The target is an ASCH domain-containing protein from Lactobacillaceae.

Target sequence: MDVDTFWQDFKSRHPEIKTNHHDTYAMGSTDENATILAHLIAAGTKTATTSALDLYTADEPLPFVGEYNVILDGHDQPICVTQTKVVETIPFNQVSAEHAYHEGEDDRTLASWRREHRAFFQAAYRQEGRIFTEDIPCYCEVFVRVD

Starting antibody Fv, with heavy (H:) and light (L:) chains each numbered sequentially and unprefixed residues reserved for the target: VH: EVQLQQSGPELVQPGASVKISCKTSGYTSPFRGVHWVKQSHGKSLEWIGGIYPSDDSTSYKQSFKDKATLTVDKSSSTAYMELNSLTSEDSAVYYCATGGLSYWGQGTLVTVSA VL: DILLTQSPAILSVSPGERVSFSCRASQSIDEYLHWFQQRINGSPRLLIEYADELESGIPSRFSGSGSGTDFTLTINSVESEDIADYYCQQGYSYPVTFGSGTKLEIK

Co-folded model of the target and the binder:
């Protein structure tokens, strides 16, 4: 099912939703990881995500509270719809164990979350010619599945 | 190989402005972020700020926000730093760097003389 | 801002000797300490990232160690080409900062 059909089908079940705006994306760095993360979201295990503020380009919309998101798997298939409930800007080194737990990844510990996200952000910053520091600003988003 | 070529030395009067260039080459992808570092006589290195050509965003150390202005010309892969309202305290060697602080230009000497 | 204190200001050693450079941070910076070499009339050159990761093309006589607040750069057997100033730099928090440097002299 394509994304537009999936979104319109979702809206047909939710007449209170007036906007036609939604973001659309797959999470993760590989097709396999994107599929795993999409299913964690669909199962309710993953209700949070973290992105680096500095890595948004001029053309990328920033996340906002109330935004609807169509979540794709690693084959660009729509899996579920979420709605963003919280957006906070938090330095990387101040992200809480509670947020890491709700990201739902691996063993759900802060230590594992920091190790994996540090590696990801360091590589992304180096690719852009930026300097990674432990206090880079992050968007910490909380969302709920709504479909 | 990544290379950074900076403009030549500048001798300027107090109160003037100066614009230093930094041309980058050797990347296989689009023009990347450039950082600027001041080295005063007395050997301290001090990060000034960076400019990131994907969105022309800038970051500055607070003490340089009113002193330095960073710009970029993506078509020539050249970054610029303008220093305004020069005083003798601005006399230094100024470096550009890319890949974070991995690759450095040769430095540009700025001398502010009365 | 995180202060990096380098000591001593000058190291004077004979060729072939082992030398160590000290860098102390004003707070824990985990392993986010980098080392640079600057030869006379040269640009800074990255030697070591993340306390102990040697950059490509840097001779294996250079090594780094430490975490938290105390860091060491070591040259196992000093060569004449190692005459330079050496700086530490923290990458833990903005703004990134540098130490005041240690000058290496060869007797």
């Amino acid at each position: 099912m394509d994304v537009d059909t999936f979104w319109q089908d979702f809206k047909s079940r939710h007449p209170e939703i007036k906007t036609n705006h939604h973001d659309t994306y797959a999470m993760g760095s590989t097709d396999e990881n994107a599929t795993i993360l999409a299913h964690l979201i669909a199962a309710g295990t993953k209700t949070a995500t973290t992105s680096a503020l500095d890595l948004y380009t001029a053309d990328e919309p920033l996340p906002f509270v109330g935004e609807y998101n169509v979540i794709l798997d690693g084959h660009d298939q729509p899996i579920c719809v979420t709605q963003t409930k919280v957006v906070e800007t938090i330095p990387f080194n101040q992200v809480s164990a509670e947020h890491a737990y709700h990201e739902g990844e691996d063993d759900r510990t802060l230590a594992s979350w920091r190790r994996e996200h540090r590696a990801f952000f360091q590589a992304a910053y180096r690719q852009e010619g930026r300097i990674f520091t432990e206090d880079i600003p992050c968007y910490c988003e909380v969302f709920v599945r709504v479909d | 190989e990544v290379q950074l070529q900076q403009s030549g030395p500048e001798l300027v009067q107090p109160g003037a402005s100066v614009k230093i260039s930094c041309k980058t080459s050797g990347y296989t992808s689009p023009f990347r972020g450039v950082h600027w570092v001041k080295q005063s006589h007395g050997k301290s290195l001090e990060w000034i700020g960076g400019i990131y050509p994907s969105d022309d965003s800038t970051s500055y150390k607070q003490s340089f926000k009113d002193k330095a202005t960073l710009t970029v010309d993506k078509s020539s892969s050249t970054a610029y730093m303008e220093l305004n309202s020069l005083t003798s305290e601005d006399s230094a060697v100024y470096y550009c760097a890319t890949g974070g602080l991995s690759y450095w230009g040769q430095g540009t000497l700025v001398t502010v003389s009365a | 801002d995180i202060l990096l204190t380098q000591s001593p200001a000058i190291l004077s050693v004979s060729p072939g000797e082992r030398v160590s450079f000290s860098c102390r941070a004003s707070q824990s910076i985990d392993e986010y300490l980098h080392w640079f070499q600057q030869r006379i009339n040269g640009s800074p050159r990255l030697l070591i990232e993340y306390a102990d990761e040697l950059e490509s093309g840097i001779p294996s006589r250079f090594s780094g160690s430490g975490s938290g607040t105390d860091f060491t750069l070591t040259i196992n057997s000093v060569e004449s080409e190692d005459i330079a100033d050496y700086y530490c730099q923290q990458g833990y928090s903005y703004p990134v900062t540098f130490g005041s440097g240690t000058k290496l002299e060869i007797k």

All structures and binding outcomes here are computed predictions, not measurements.

The first candidate changes G to D at position H:100 and Y to F at position L:50. The predicted consequence is greatly weakened binding. Originally, H:G100 lies lightly against G129, R130 and I131, while L:Y50 grazes Q122. The candidate has no reliable pose. A charged side chain may crowd the target loop, or the lost hydroxyl may matter, but the two effects cannot be separated.

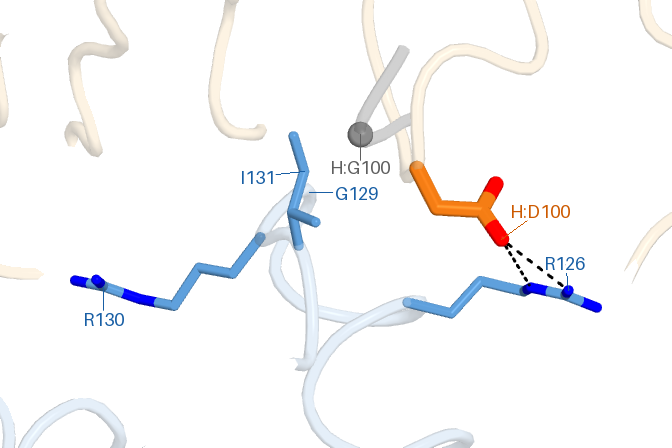
G to D at H:100 near R126, G129, R130 and I131, with the old side chain gray, the new one orange and target residues blue. Here and below, any dashes link polar atoms that lie close in one sampled model; the text counts only contacts that most of the models share.

Changing G to Q at position H:33 probably makes a much worse binder. In the starting design, this CDR-H1 glycine forms a backbone-to-backbone hydrogen bond with E128. With glutamine, the antibody cannot be placed confidently, suggesting that so close an approach leaves little room for a side chain.

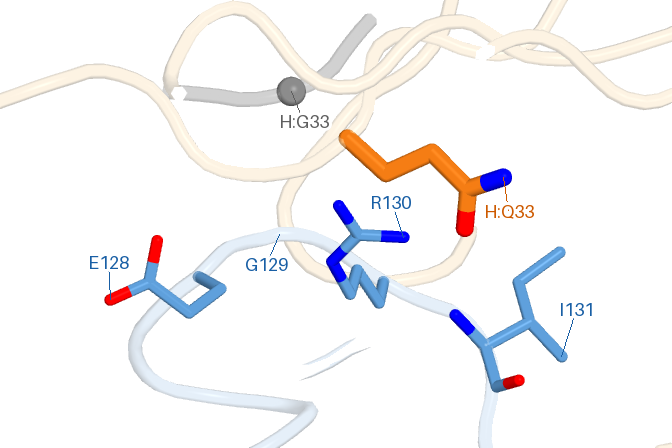
G to Q at H:33, overlaid on the earlier pose beside E128, G129, R130 and I131.

With S changed to W at position H:57, the antibody's hold is expected to loosen sharply. The CDR-H2 serine hydrogen-bonds to R130. Tryptophan removes that hydroxyl and adds a large ring, either of which could explain why no dependable pose emerges.

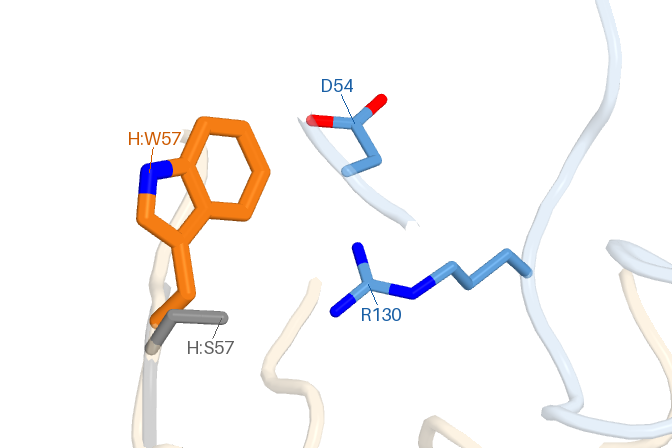
S to W at H:57, overlaid on the earlier pose near D54 and R130.

The next candidate combines Y to W at position H:52, E to Q at position L:49 and Y to H at position L:92. The computed outcome is negative for binding. In the starting design, H:Y52 rests against R130, the framework residue L:E49 forms a salt bridge with R126, and L:Y92 meets E134 through packing and a backbone hydrogen bond. Glutamine cannot supply the bridge's charge, but with three mutations and an uncertain pose, the cause remains open.

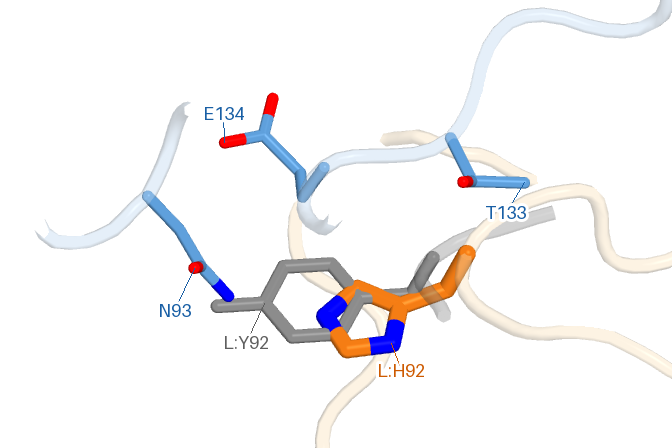
Y to H at L:92, with N93, T133 and E134.

Changing L to G at position H:101 leaves the predicted hold looser. This CDR-H3 leucine joins H:H35 and L:V96 in packing around I131. Glycine offers no side chain to cover that hydrophobic residue and may make the loop more flexible. No trustworthy pose results, and the starting sequence remains the working design.

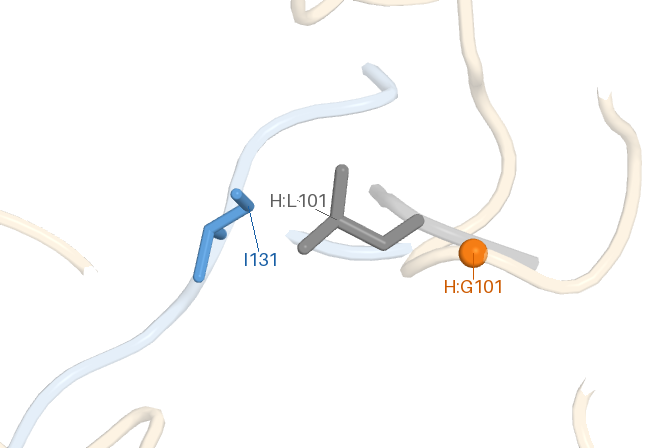
L to G at H:101, overlaid on the earlier pose beside I131.

For G to S at position L:91, the predicted consequence is greatly strengthened binding. The CDR-L3 glycine only brushes F132, T133 and E134. Serine keeps these light contacts and also reaches I131, while L:Y50 now packs against Q122. A small side chain may settle the light chain against the target, although these modest changes do not fully explain so large a gain. This candidate becomes the working design.

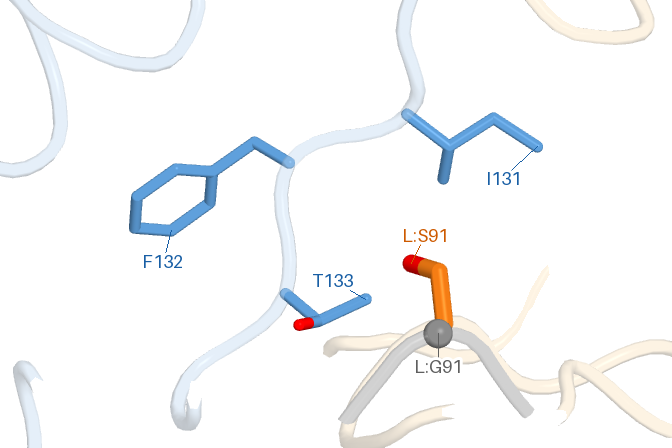
G to S at L:91, with I131, F132 and T133.

Changing S to M at position L:91 probably gives a far worse binder than the working design. Serine sits lightly against the stretch from I131 to E134, whereas methionine yields no convincing pose. Its long side chain may not fit the available space.

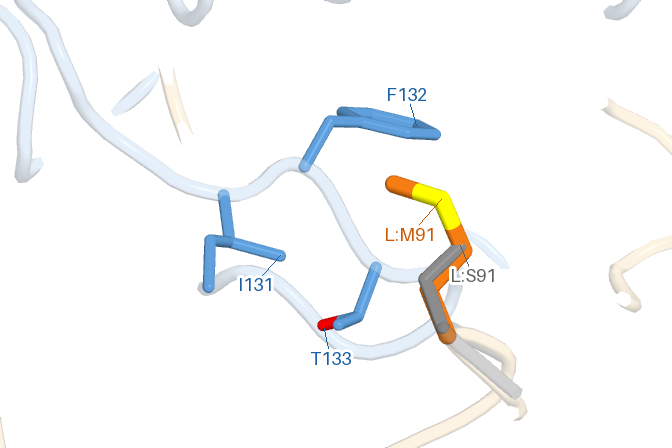
S to M at L:91, with I131, F132 and T133.

With S changed to L at position L:91, the hold is expected to loosen. Leucine packs against I131, which serine only grazes, so a closer hydrophobic contact does not guarantee a better design. Together, the variants suggest room for a small side chain but not a bulky nonpolar one. Serine stays.

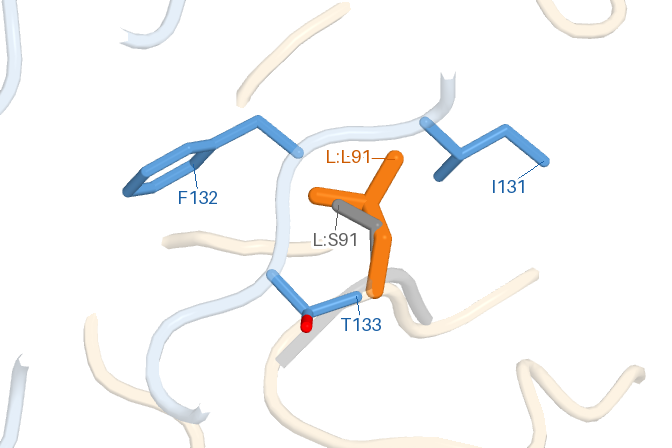
S to L at L:91, with I131, F132 and T133.

Another candidate pairs D to S at position H:55 with D to E at position L:30. Against the working design, the computed outcome is positive for binding. H:D55 packs against T57 and forms a salt bridge with R130; serine instead hydrogen-bonds to R130, and neighboring H:D56 gains contact with A58. In CDR-L1, the longer glutamate reaches R118 for a new salt bridge, though, like the aspartate, it lies near the negative charge of E134. Either mutation may drive the gain, and both are carried forward.

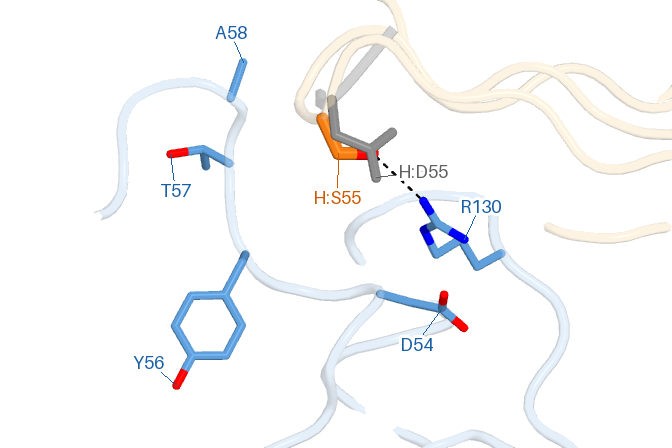
D to S at H:55, with D54, Y56, T57, A58 and R130.

Changing G to Y at position H:99, S to L at position H:102 and E to D at position L:31 leaves the predicted hold tighter. Where glycine skims G129, H:Y99 lies against R126 and hydrogen-bonds to it through the backbone. H:L102, like the serine, makes only glancing contact with R126. L:E31 has no steady partner, but L:D31 forms a salt bridge with R118, while L:E30 switches from R118 to R114. L:Y32 and L:Y50 also gain packing against R118. Acids and aromatic rings plausibly suit these arginines by pairing with their charges and covering their long side chains. No mutation can be credited alone, and all three enter the working design.

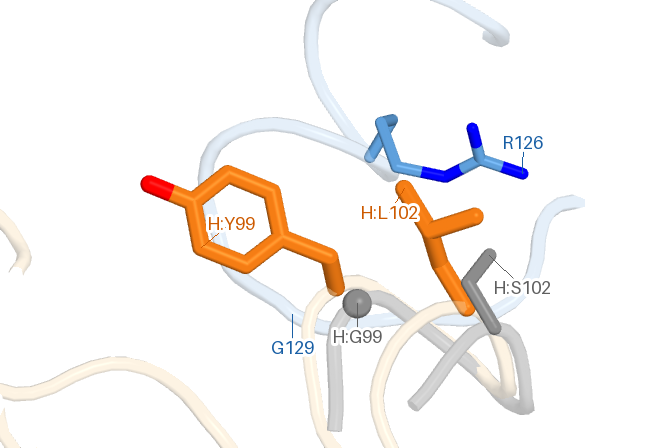
G to Y at H:99 and S to L at H:102, with R126 and G129.

The next candidate changes G to D at position H:33, Y to G at position L:50 and V to A at position L:96. The predicted consequence is severely weakened binding. H:D33 contacts G129 in place of glycine's backbone bond to E128. L:G50 merely brushes R126, giving up tyrosine's packing against R118 and Q122 and its hydrogen bond to Q122. L:A96 still meets I131, as valine does. The pose shifts: L:Y32 and L:Y92 gain contacts on the helix bearing Q122, but H:R32, H:H35 and H:S54 lose contacts with Q127, I131 and E128, respectively. The new contacts apparently cannot compensate.

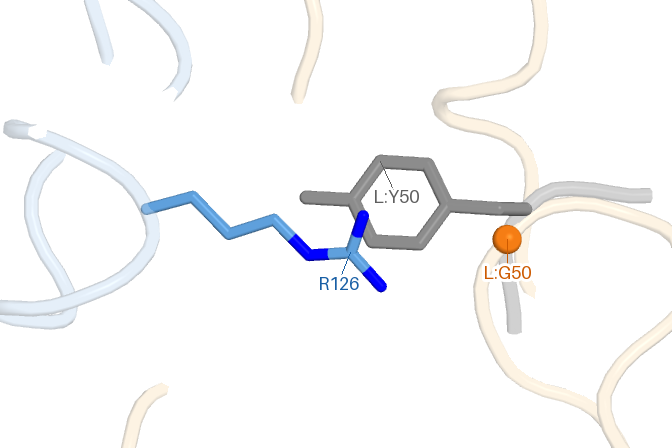
Y to G at L:50 near R126, with the old binder overlaid on the new pose.

Combining L to V at position H:101 with Y to T at position L:50 probably makes a much worse binder. Valine still packs against I131, but threonine has no steady target contact, presumably being too short to reach R118 and Q122 as tyrosine does. H:Y99 also loses R126, and H:S54 loses its backbone bond to A58. New hydrogen bonds from H:R32 to R126 and from L:S93 to D135 do not appear to offset these losses.

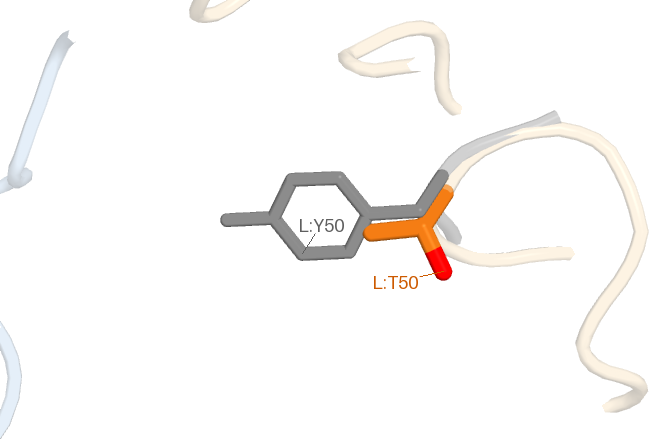
Y to T at L:50, with the old binder overlaid on the new pose and no target residue close enough to draw.

With G to L at position H:33, S to A at position H:55 and L to I at position H:101, the hold is expected to loosen greatly. The original residues bond to E128, bond to R130 and pack against I131, respectively. The candidate's pose is unresolved. Crowding at H:33 would fit the glutamine result, though the lost hydroxyl and altered branching may also contribute.

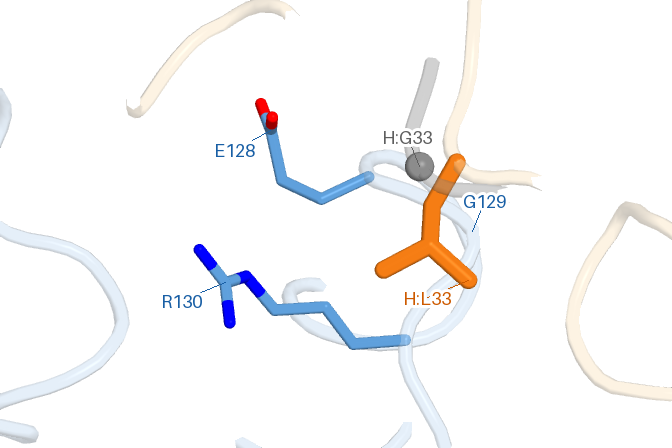
G to L at H:33, with E128, G129 and R130.

A further candidate changes H to R at position H:35, S to D at position H:55 and L to R at position H:102. The computed outcome is strongly negative for binding, with no reliable pose. In the working design, H:H35 bonds to the G129 backbone and packs against I131, H:S55 bonds to R130, and H:L102 grazes R126. Earlier designs accommodate H:D55, so suspicion falls on the arginines, which could crowd I131 or repel R126.

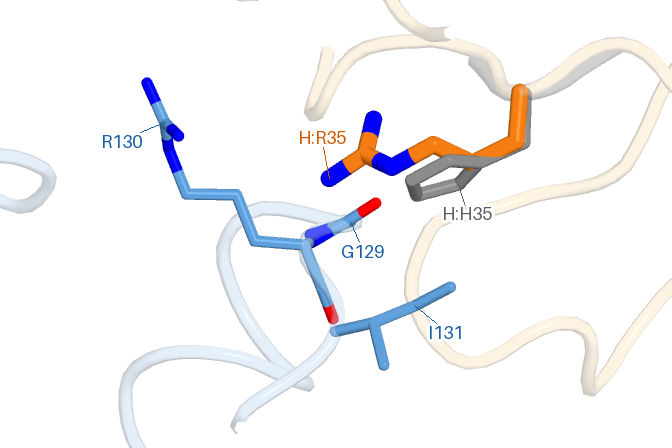
H to R at H:35, overlaid on the earlier pose beside G129, R130 and I131.

The best design overall carries H:S55, H:Y99, H:L102, L:E30, L:D31 and L:S91. It has a confidently modelled interface and is predicted to bind far better than the start.

Final sequence: VH: EVQLQQSGPELVQPGASVKISCKTSGYTSPFRGVHWVKQSHGKSLEWIGGIYPSSDSTSYKQSFKDKATLTVDKSSSTAYMELNSLTSEDSAVYYCATYGLLYWGQGTLVTVSA VL: DILLTQSPAILSVSPGERVSFSCRASQSIEDYLHWFQQRINGSPRLLIEYADELESGIPSRFSGSGSGTDFTLTINSVESEDIADYYCQQSYSYPVTFGSGTKLEIK

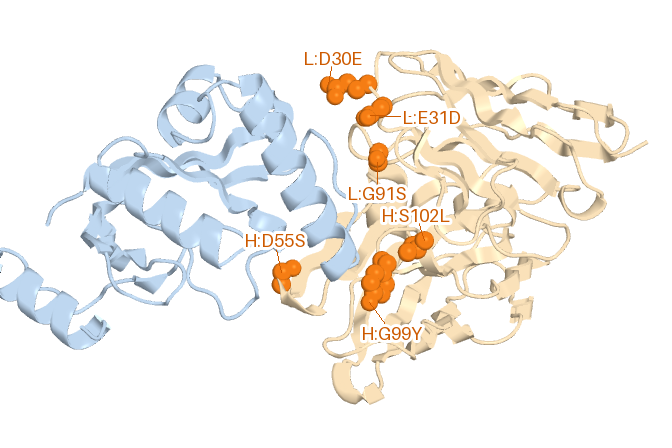
The final complex, with the target pale blue, the binder pale orange and side chains that differ from the start as orange spheres.

The predictions favor a binder that follows the backbone from Q127 to D135 closely, with hydrogen bonds from H:R32, H:G33, H:H35, H:G100, L:Y92 and L:Y94. They favor glycine at H:33, serine at L:91, and a snug cover for I131 made of H:H35, H:L101 and L:V96. R130 is met by small hydroxyl side chains at H:55 and H:57 and the ring of H:Y52.

On the helical part of the site, the predictions favor acids at L:30, L:31 and L:49 facing R114, R118 and R126, supported by tyrosines at L:32, L:50 and H:99. They disfavor bulk at H:33, H:57 and L:91, and removal of the H:101 side chain. On the weaker evidence of combined mutations, they also disfavor shortening L:Y50, neutralizing L:E49, adding an acid at H:100, or placing arginine at H:35 and H:102.